A phenylalanine projects from a strand of the target, the cell envelope biogenesis protein LolA from Campylobacterota, with lysines and an arginine nearby. A 66-residue helical minibinder lies across this surface, mainly through its second helix. All structures and binding effects described here are computed, not measured.

Target: MRYLLILLFNIVLFAHSYNFDENKFVFAIGNTFHKVGNISFTKDKATITYSSPRYKQIIKNENNISIEGKSGKKYHLKGEALSHTKQFIDIMIKLGQFNEIKNNRDFDVKKENDKYILSFKNELRQMFLKAEVKVKNSKVTSFKLFMKNNDTLEIVKR

Starting binder, the initial lead: NEEEKKERLEEILAYLKALLKFVKELQKEFKANPDGGDDDDIIPYLEFFIDELEDMIKQLVKQLKE

Folding the sequences together gives this model.
């Protein structure tokens, strides 16, 4: 009993999550579309659960990503969809945490006024140009991704 | 200008509705004529794409009313 409680406590310490609003500007249409969701992640797994406008889960394990809707049927991502979705999940995890907003292999960081400007590099630069990250009380409150196709995707933490 | 923006959004709405109809017909074809193991992957993919189109259409209709 004692060791089970210690094990459960350690498991909880490594699990993280946040709720968010997602606002995607689709440049080709000139219109913004909205979703509401949650991201939950550990070292080995990440799950995005959209609740509005429609239920959908995106589940990442190691090198596998699947999408599951209300019907319970799964679609396993392949090729570029797999690569791009992995990059998106990795960004949501990193940019949702203030202690990760620093220079690394994926981006360079520059503070400008009340924002952190991230310039993407290496593989992330294939899809993303930059991000603008807002911080309040040493916590990330929102970030906006600027994509090469002129789309933008804004995540606002709740 | 607001009237030109509204007209463009209405044209895009019509395009999305036509695309939705086309994708639904494509899914119906795959369900009626399964051609091997890949049909199980393509049908759920088309379902998710249809859902995304429907949600985009609903949001556009709501925006045009506002």
């Amino acid at each position: 009993m004692r060791y089970l409680l210690i094990l459960l406590f350690n498991i909880v310490l490594f699990a993280h999550s946040y709720n968010f609003d997602e606002n995607k500007f689709v440049f080709a249409i000139g219109n913004t579309f909205h979703k509401v969701g949650n991201i939950s992640f550990t070292k080995d797994k990440a799950t995005i659960t959209y609740s509005s406008p429609r239920y959908k889960q995106i589940i990442k394990n190691e090198n596998n990503i699947s999408i599951e809707g209300k019907s319970g049927k799964k679609y396993h991502l392949k090729g570029e969809a797999l690569s791009h979705t992995k990059q998106f999940i990795d960004i949501m995890i990193k940019l949702g945490q203030f202690n990760e907003i620093k220079n690394n292999r994926d981006f360079d960081v520059k503070k400008e006024n009340d924002k952190y400007i991230l310039s993407f590099k290496n593989e992330l630069r294939q899809m993303f140009l930059k991000a603008e990250v807002k911080v309040k009380n040493s916590k990330v409150t929102s970030f906006k991704l600027f994509m090469k196709n002129n789309d933008t995707l804004e995540i606002v933490k709740r | 200008n607001e009237e030109e923006k509204k007209e463009r959004l209405e044209e895009i709405l019509a395009y999305l509705k036509a695309l939705l109809k086309f994708v639904k017909e494509l899914q119906k074809e795959f369900k009626a004529n399964p051609d091997g193991g890949d049909d199980d992957d393509i049908i759920p993919y088309l379902e998710f794409f249809i859902d995304e189109l429907e949600d985009m259409i609903k949001q556009l209709v709501k925006q045009l009313k506002e």

With F48R, predicted binding goes down. The binder's F48 rests against target residues K56, I67, E68, G69 and Y75. Arginine brings a positive charge to this partly hydrophobic patch, beside a lysine, which may explain why the variant finds no reliable pose. The current lead stays.

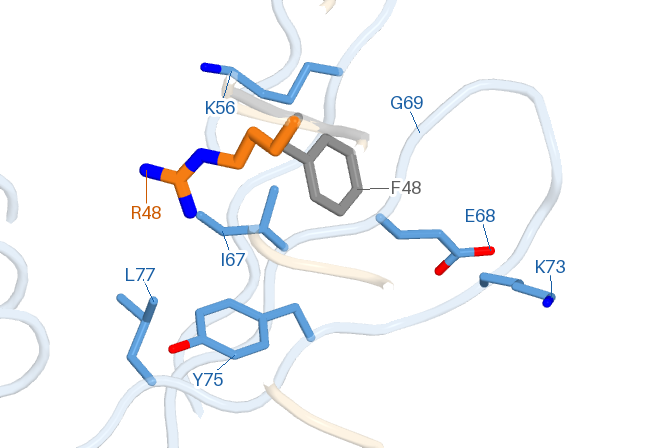
F48R laid onto the earlier pose near target K56, I67 and Y75, with the old side chain gray, the new one orange and target residues blue. These views use one predicted model apiece and draw its polar contacts as dashes; a bond that most other predictions lack is treated as absent in the text.

The model suggests that I12V, E52Q and M56Q together hinder recognition of the target. In the current lead, I12 touches target I29, E52 forms salt bridges with K35 and K56, and M56 lies against F33. The edits shorten one nonpolar side chain, remove a charge and make another side chain polar. Any of these could unsettle the pose, and none is kept.

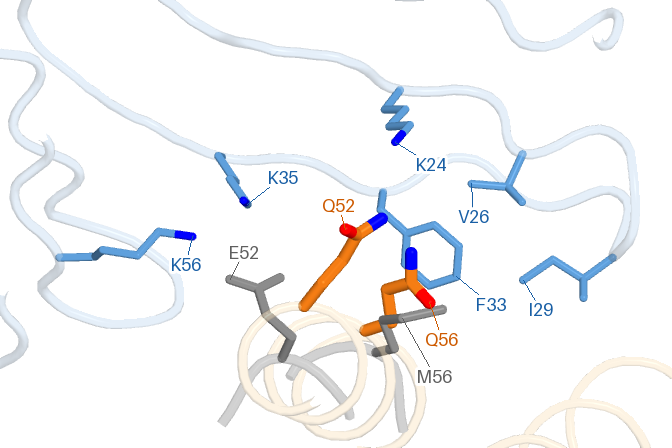
M56Q and E52Q near target F33, K35 and K56.

Next come E47Q and F48L, and modelled binding rises. The smaller leucine keeps nonpolar contact with target I67 and Y75, while position 47, which only grazed S71, has no lasting partner. Binder D51 gains a backbone hydrogen bond to target R54. The helix may settle more comfortably, though neither edit can be credited alone. This variant becomes the current lead.

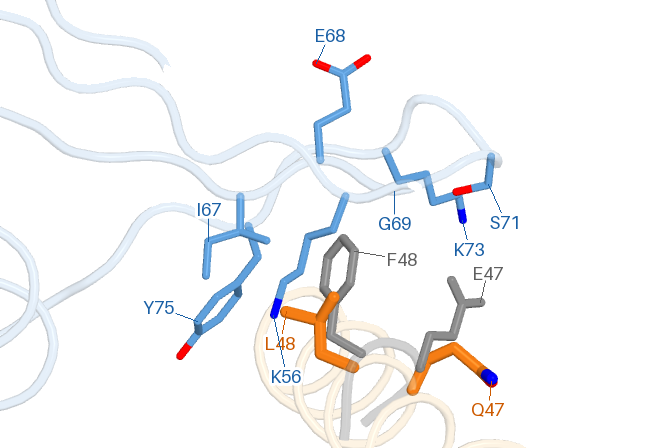
F48L and E47Q near target I67, S71 and Y75.

The form carrying K28A, Y45S and D51S is predicted to perform on a par with the current lead. Position 28, on the first helix, stays off the interface. Binder positions 45 and 48 lose contact with target Y75, but S51 replaces a salt bridge to R54 with hydrogen bonds to R54 and K56. Gains and losses may cancel, and the lead is unchanged.

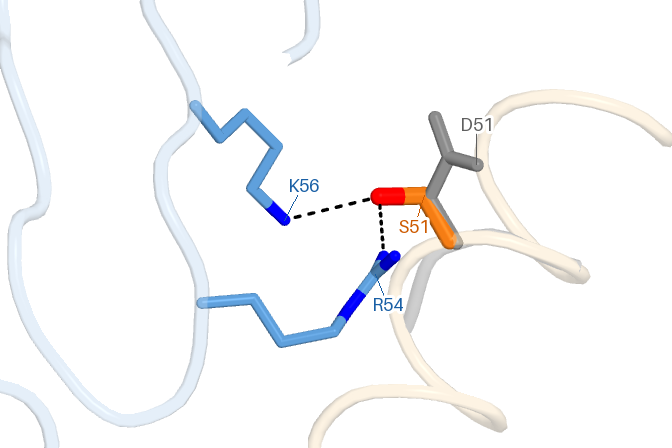
D51S beside target R54 and K56, with the old binder laid onto the new pose.

Per the model, E52Q, E54K and Q63E probably lower affinity sharply. Binder E52 gives up the charge that paired with target K35 and K56, position 54 turns positive beside R54, and the glutamine that hydrogen-bonded to N31 becomes acidic. Poorer charge matching is a plausible cause. No dependable pose emerges, and the edits are dropped.

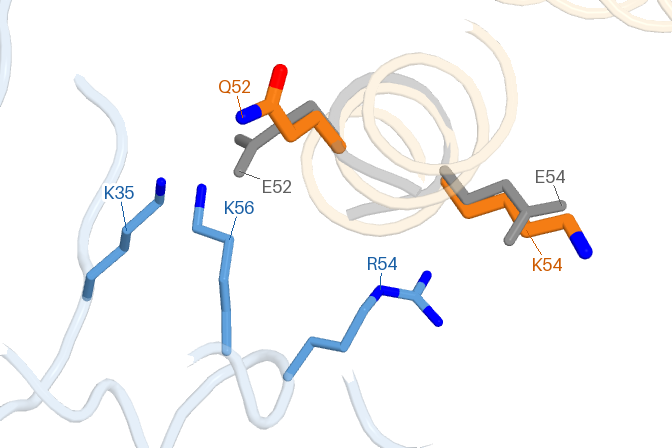
E52Q and E54K laid onto the earlier pose near target K35, R54 and K56.

With I12P and E52F, predicted binding falls steeply. Proline lacks a backbone amide hydrogen and may distort the first helix where it meets target I29. Phenylalanine cannot replace the glutamate's salt bridges to two target lysines. Either could account for the uncertain placement, and the current lead stands.

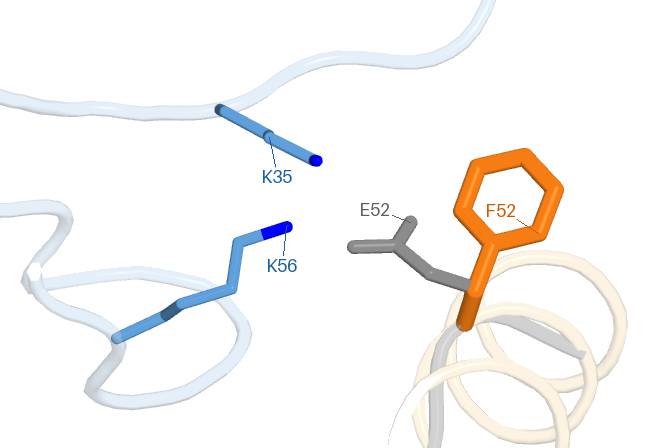
E52F laid onto the earlier pose near target K35 and K56.

The model suggests that E52D, M56L and Q63N greatly hinder recognition. Each edit preserves chemical character but shortens reach, toward target K35 and K56, F33, and N31 respectively. The pose is no longer well defined, so geometry seems to matter for at least one of these side chains. The variant is set aside.

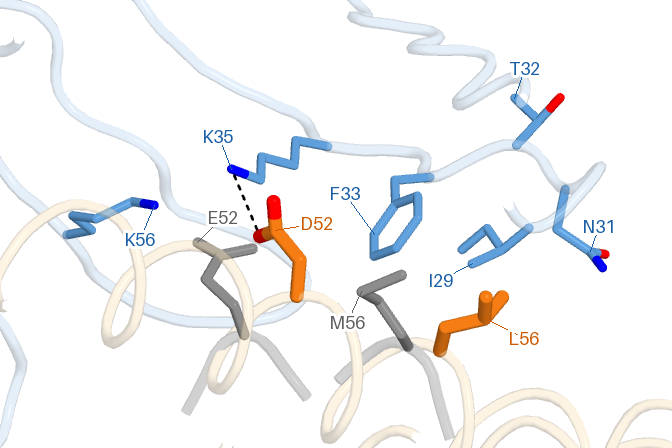
E52D and M56L near target F33, K35 and K56.

When L48V and Q63A are tried, modelled binding holds steady. Valine keeps contact with target I67 but loses Y75, and alanine gives up the hydrogen bond to N31. The binder shifts, bringing its L60 against N31. Neither lost contact appears essential, but the current lead is retained.

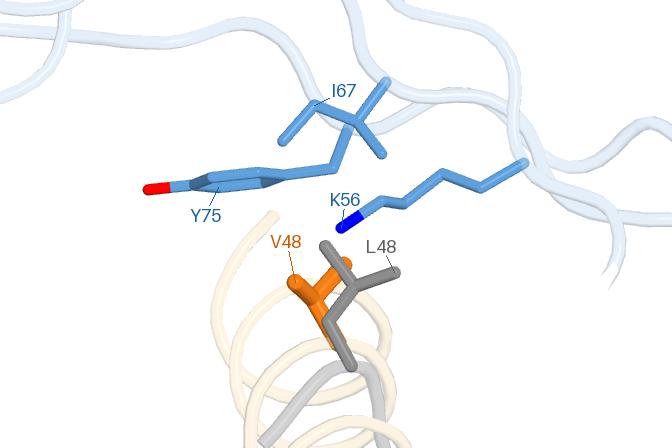
L48V near target K56, I67 and Y75.

The E54F form is expected to perform about as well as the current lead. The salt bridge to target R54 gives way to packing, as aromatic rings often do well against arginine. Binder Q59 gains contact with target P53, while L48 loses Y75. The exchange looks even and is not adopted.

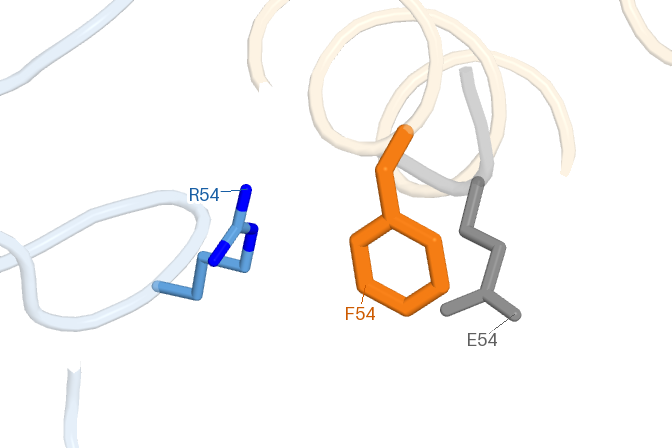
E54F beside target R54.

Per the model, Y45W probably leaves affinity unaltered. The tyrosine lay against target Y75, whereas the larger tryptophan rests on A81 in a target helix. Binder E54 adds packing with R54, and L48 parts from Y75. One nonpolar contact seems to substitute for another, and the lead remains.

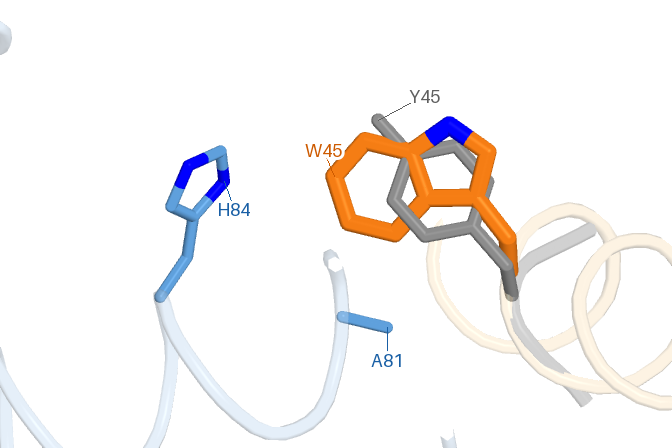
Y45W near target A81 and H84, with the old binder laid onto the new pose.

With M56I alone, predicted binding drops severely. The binder's methionine is flexible and unbranched, and lies against target F33. Isoleucine is also hydrophobic, but it branches next to the backbone, reaches less far and yields no convincing pose. Shape evidently counts here, so M56 stays.

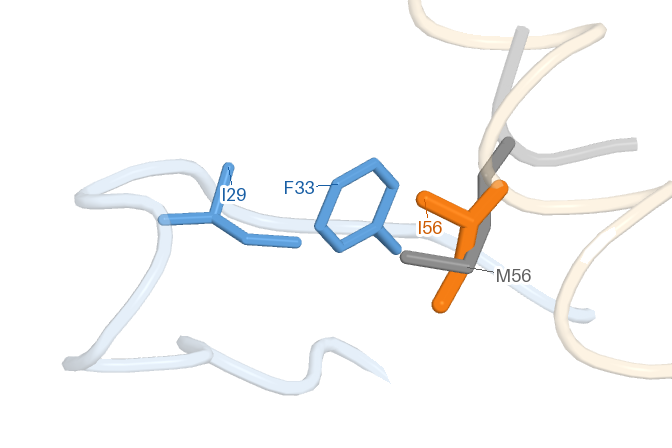
M56I near target I29 and F33.

The model suggests that I12F, M56E and Q59A strongly hinder recognition. Phenylalanine adds bulk by target I29, glutamate puts a charge where methionine met F33, and alanine removes most of a side chain that touched F33 and hydrogen-bonded to the H34 backbone. The cluster around F33 is probably disrupted. The placement is unreliable and the edits are discarded.

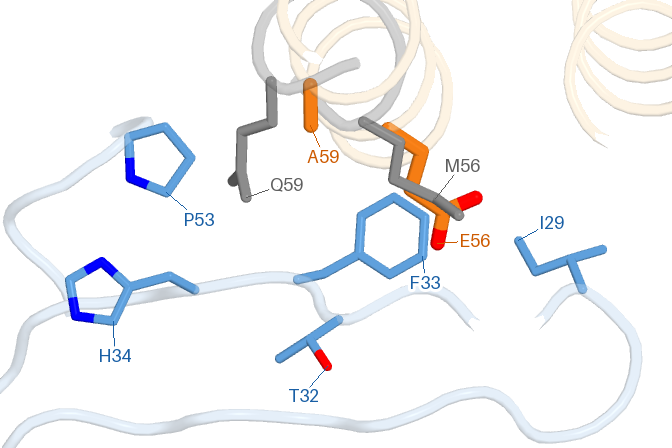
Q59A and M56E near target F33, H34 and P53.

I12L, M56L and L60M are tried together, and modelled binding plunges. All three positions remain hydrophobic, but the shapes facing target I29 and F33 change, and no clear pose results. This fits a need for methionine at 56, although the other edits may contribute. The current lead is kept.

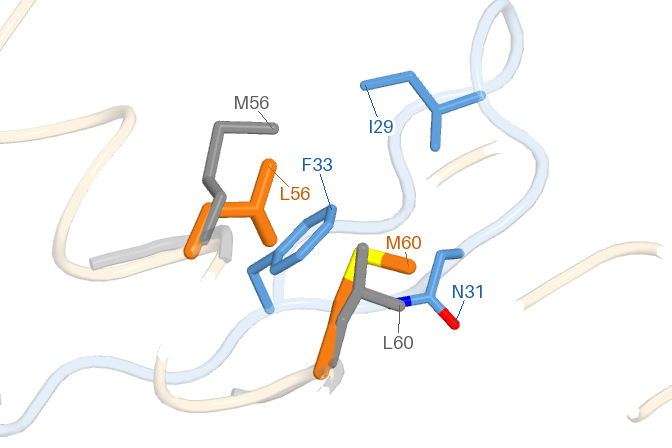
M56L and L60M laid onto the earlier pose near target I29, N31 and F33.

The form with D51E, E52W and D55Y is predicted to perform far worse than the current lead. Binder D51 and D55 both paired with target R54, and E52 with K35 and K56. Lengthening one acid and replacing two with bulky rings likely spoils this charged network. The variant has no settled pose and goes no further.

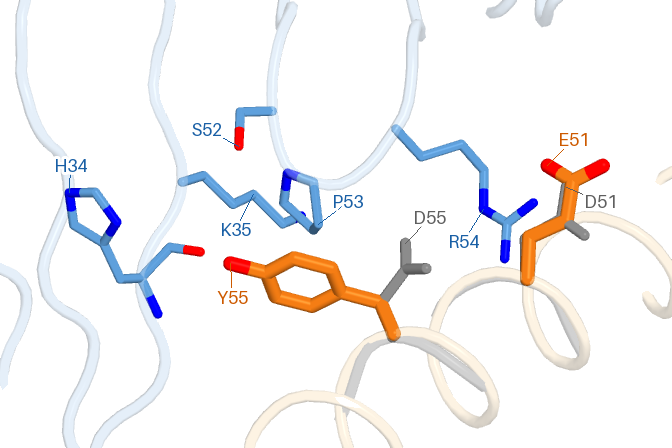
D55Y and D51E laid onto the earlier pose near target K35, P53 and R54.

Per the model, P44S, K58A and Q63S probably boost affinity greatly. Neither P44 nor K58 had a steady partner. Now S44 nestles against target K78 and hydrogen-bonds to its backbone, and A58 meets R54, while S63 relinquishes N31. Removing a helix proline and a positive charge near an arginine could both help, though their shares are unknown.

The wider interface changes too. Binder I12 adds target N31, L16 reaches F33, and D40 pairs with K78. Binder L48 leaves I67 and Y75 for A81, and Y45 lies against E80 and H84. This variant becomes the current lead.

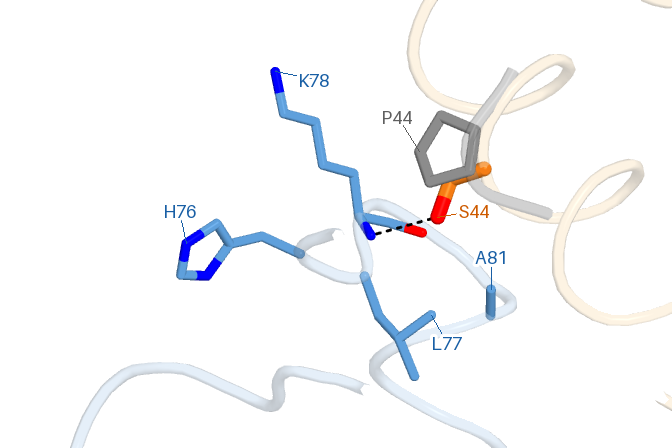
P44S near target L77, K78 and A81, with the old binder laid onto the new pose.

With L48Q, predicted binding goes down. Glutamine trades leucine's packing on target A81 for a hydrogen bond to T85, and binder E52 gains a salt bridge to K56. However, binder Y45 loses its contacts with E80 and H84. The new polar interactions apparently do not repay these losses, so leucine is retained.

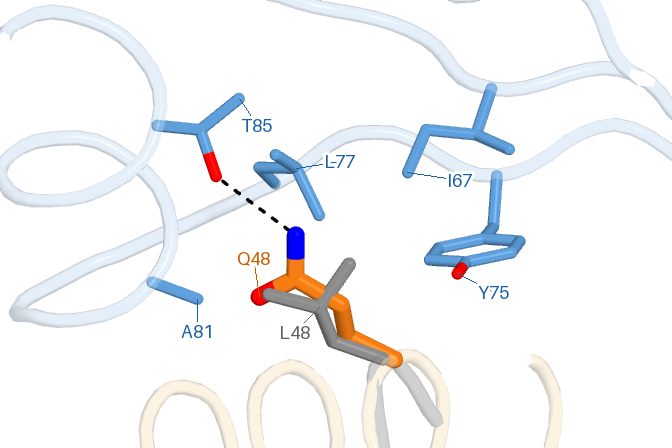
L48Q near target L77, A81 and T85.

The model suggests that D41E and Q59R badly hinder recognition. Binder D41 sits against target G79, and Q59 fits among F33, H34 and P53. Both replacements are longer and may crowd these spots, while arginine also adds positive charge near a basic surface. The pose becomes doubtful, and the lead is unchanged.

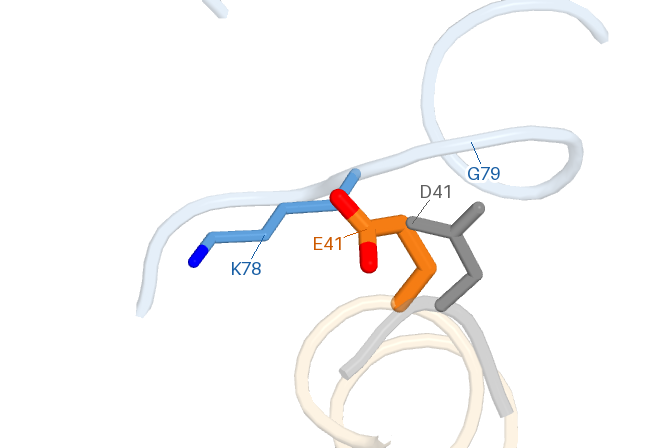
D41E laid onto the earlier pose beside target K78 and G79.

With Q59D, modelled binding rises. Aspartate keeps the contacts with target F33, H34 and P53, including the hydrogen bond to the H34 backbone. Binder A58 gains contact with P53, and K62 hydrogen-bonds to target S52. The shorter side chain may let the helix draw closer, and the edit is carried forward.

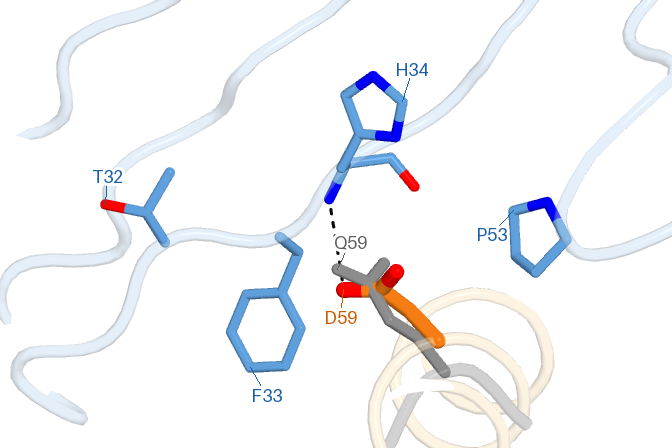
Q59D near target F33, H34 and P53.

This last variant is the best overall. It carries P44S, E47Q, F48L, K58A, Q59D and Q63S, has a confidently modelled interface, and is predicted to bind far better than the start.

Final binder: NEEEKKERLEEILAYLKALLKFVKELQKEFKANPDGGDDDDIISYLQLFIDELEDMIADLVKSLKE

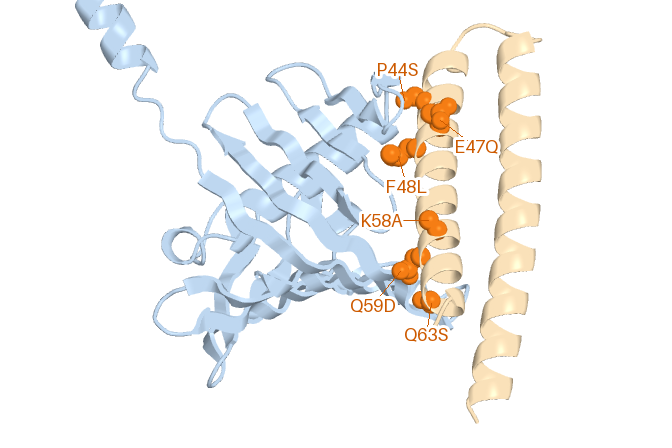
The final complex, with the target pale blue, the binder pale orange and side chains that differ from the start as orange spheres.

The predictions favor a binder that surrounds target F33 with well-fitted nonpolar side chains: M56, L60 and L16, with I12 on neighboring I29. Methionine at 56 looks especially important, since every variant replacing it fares worse, even with isoleucine as the only edit. Beside it, aspartate at 59 suits the H34 backbone.

Facing target K35, R54 and K56, the predictions favor acids at binder positions 52 and 55, although these are only ever edited alongside others. Positions 51 and 54 accept some neutral replacements. Toward the target's K78 loop and the helix beyond it, the preferred design offers serine at 44, tyrosine at 45 and a moderate nonpolar side chain at 48, and it has small residues at 58 and 63. The changes to avoid are polar or charged residues at 48, branching or polarity at 56, and, more tentatively, added positive charge facing the target's basic patch.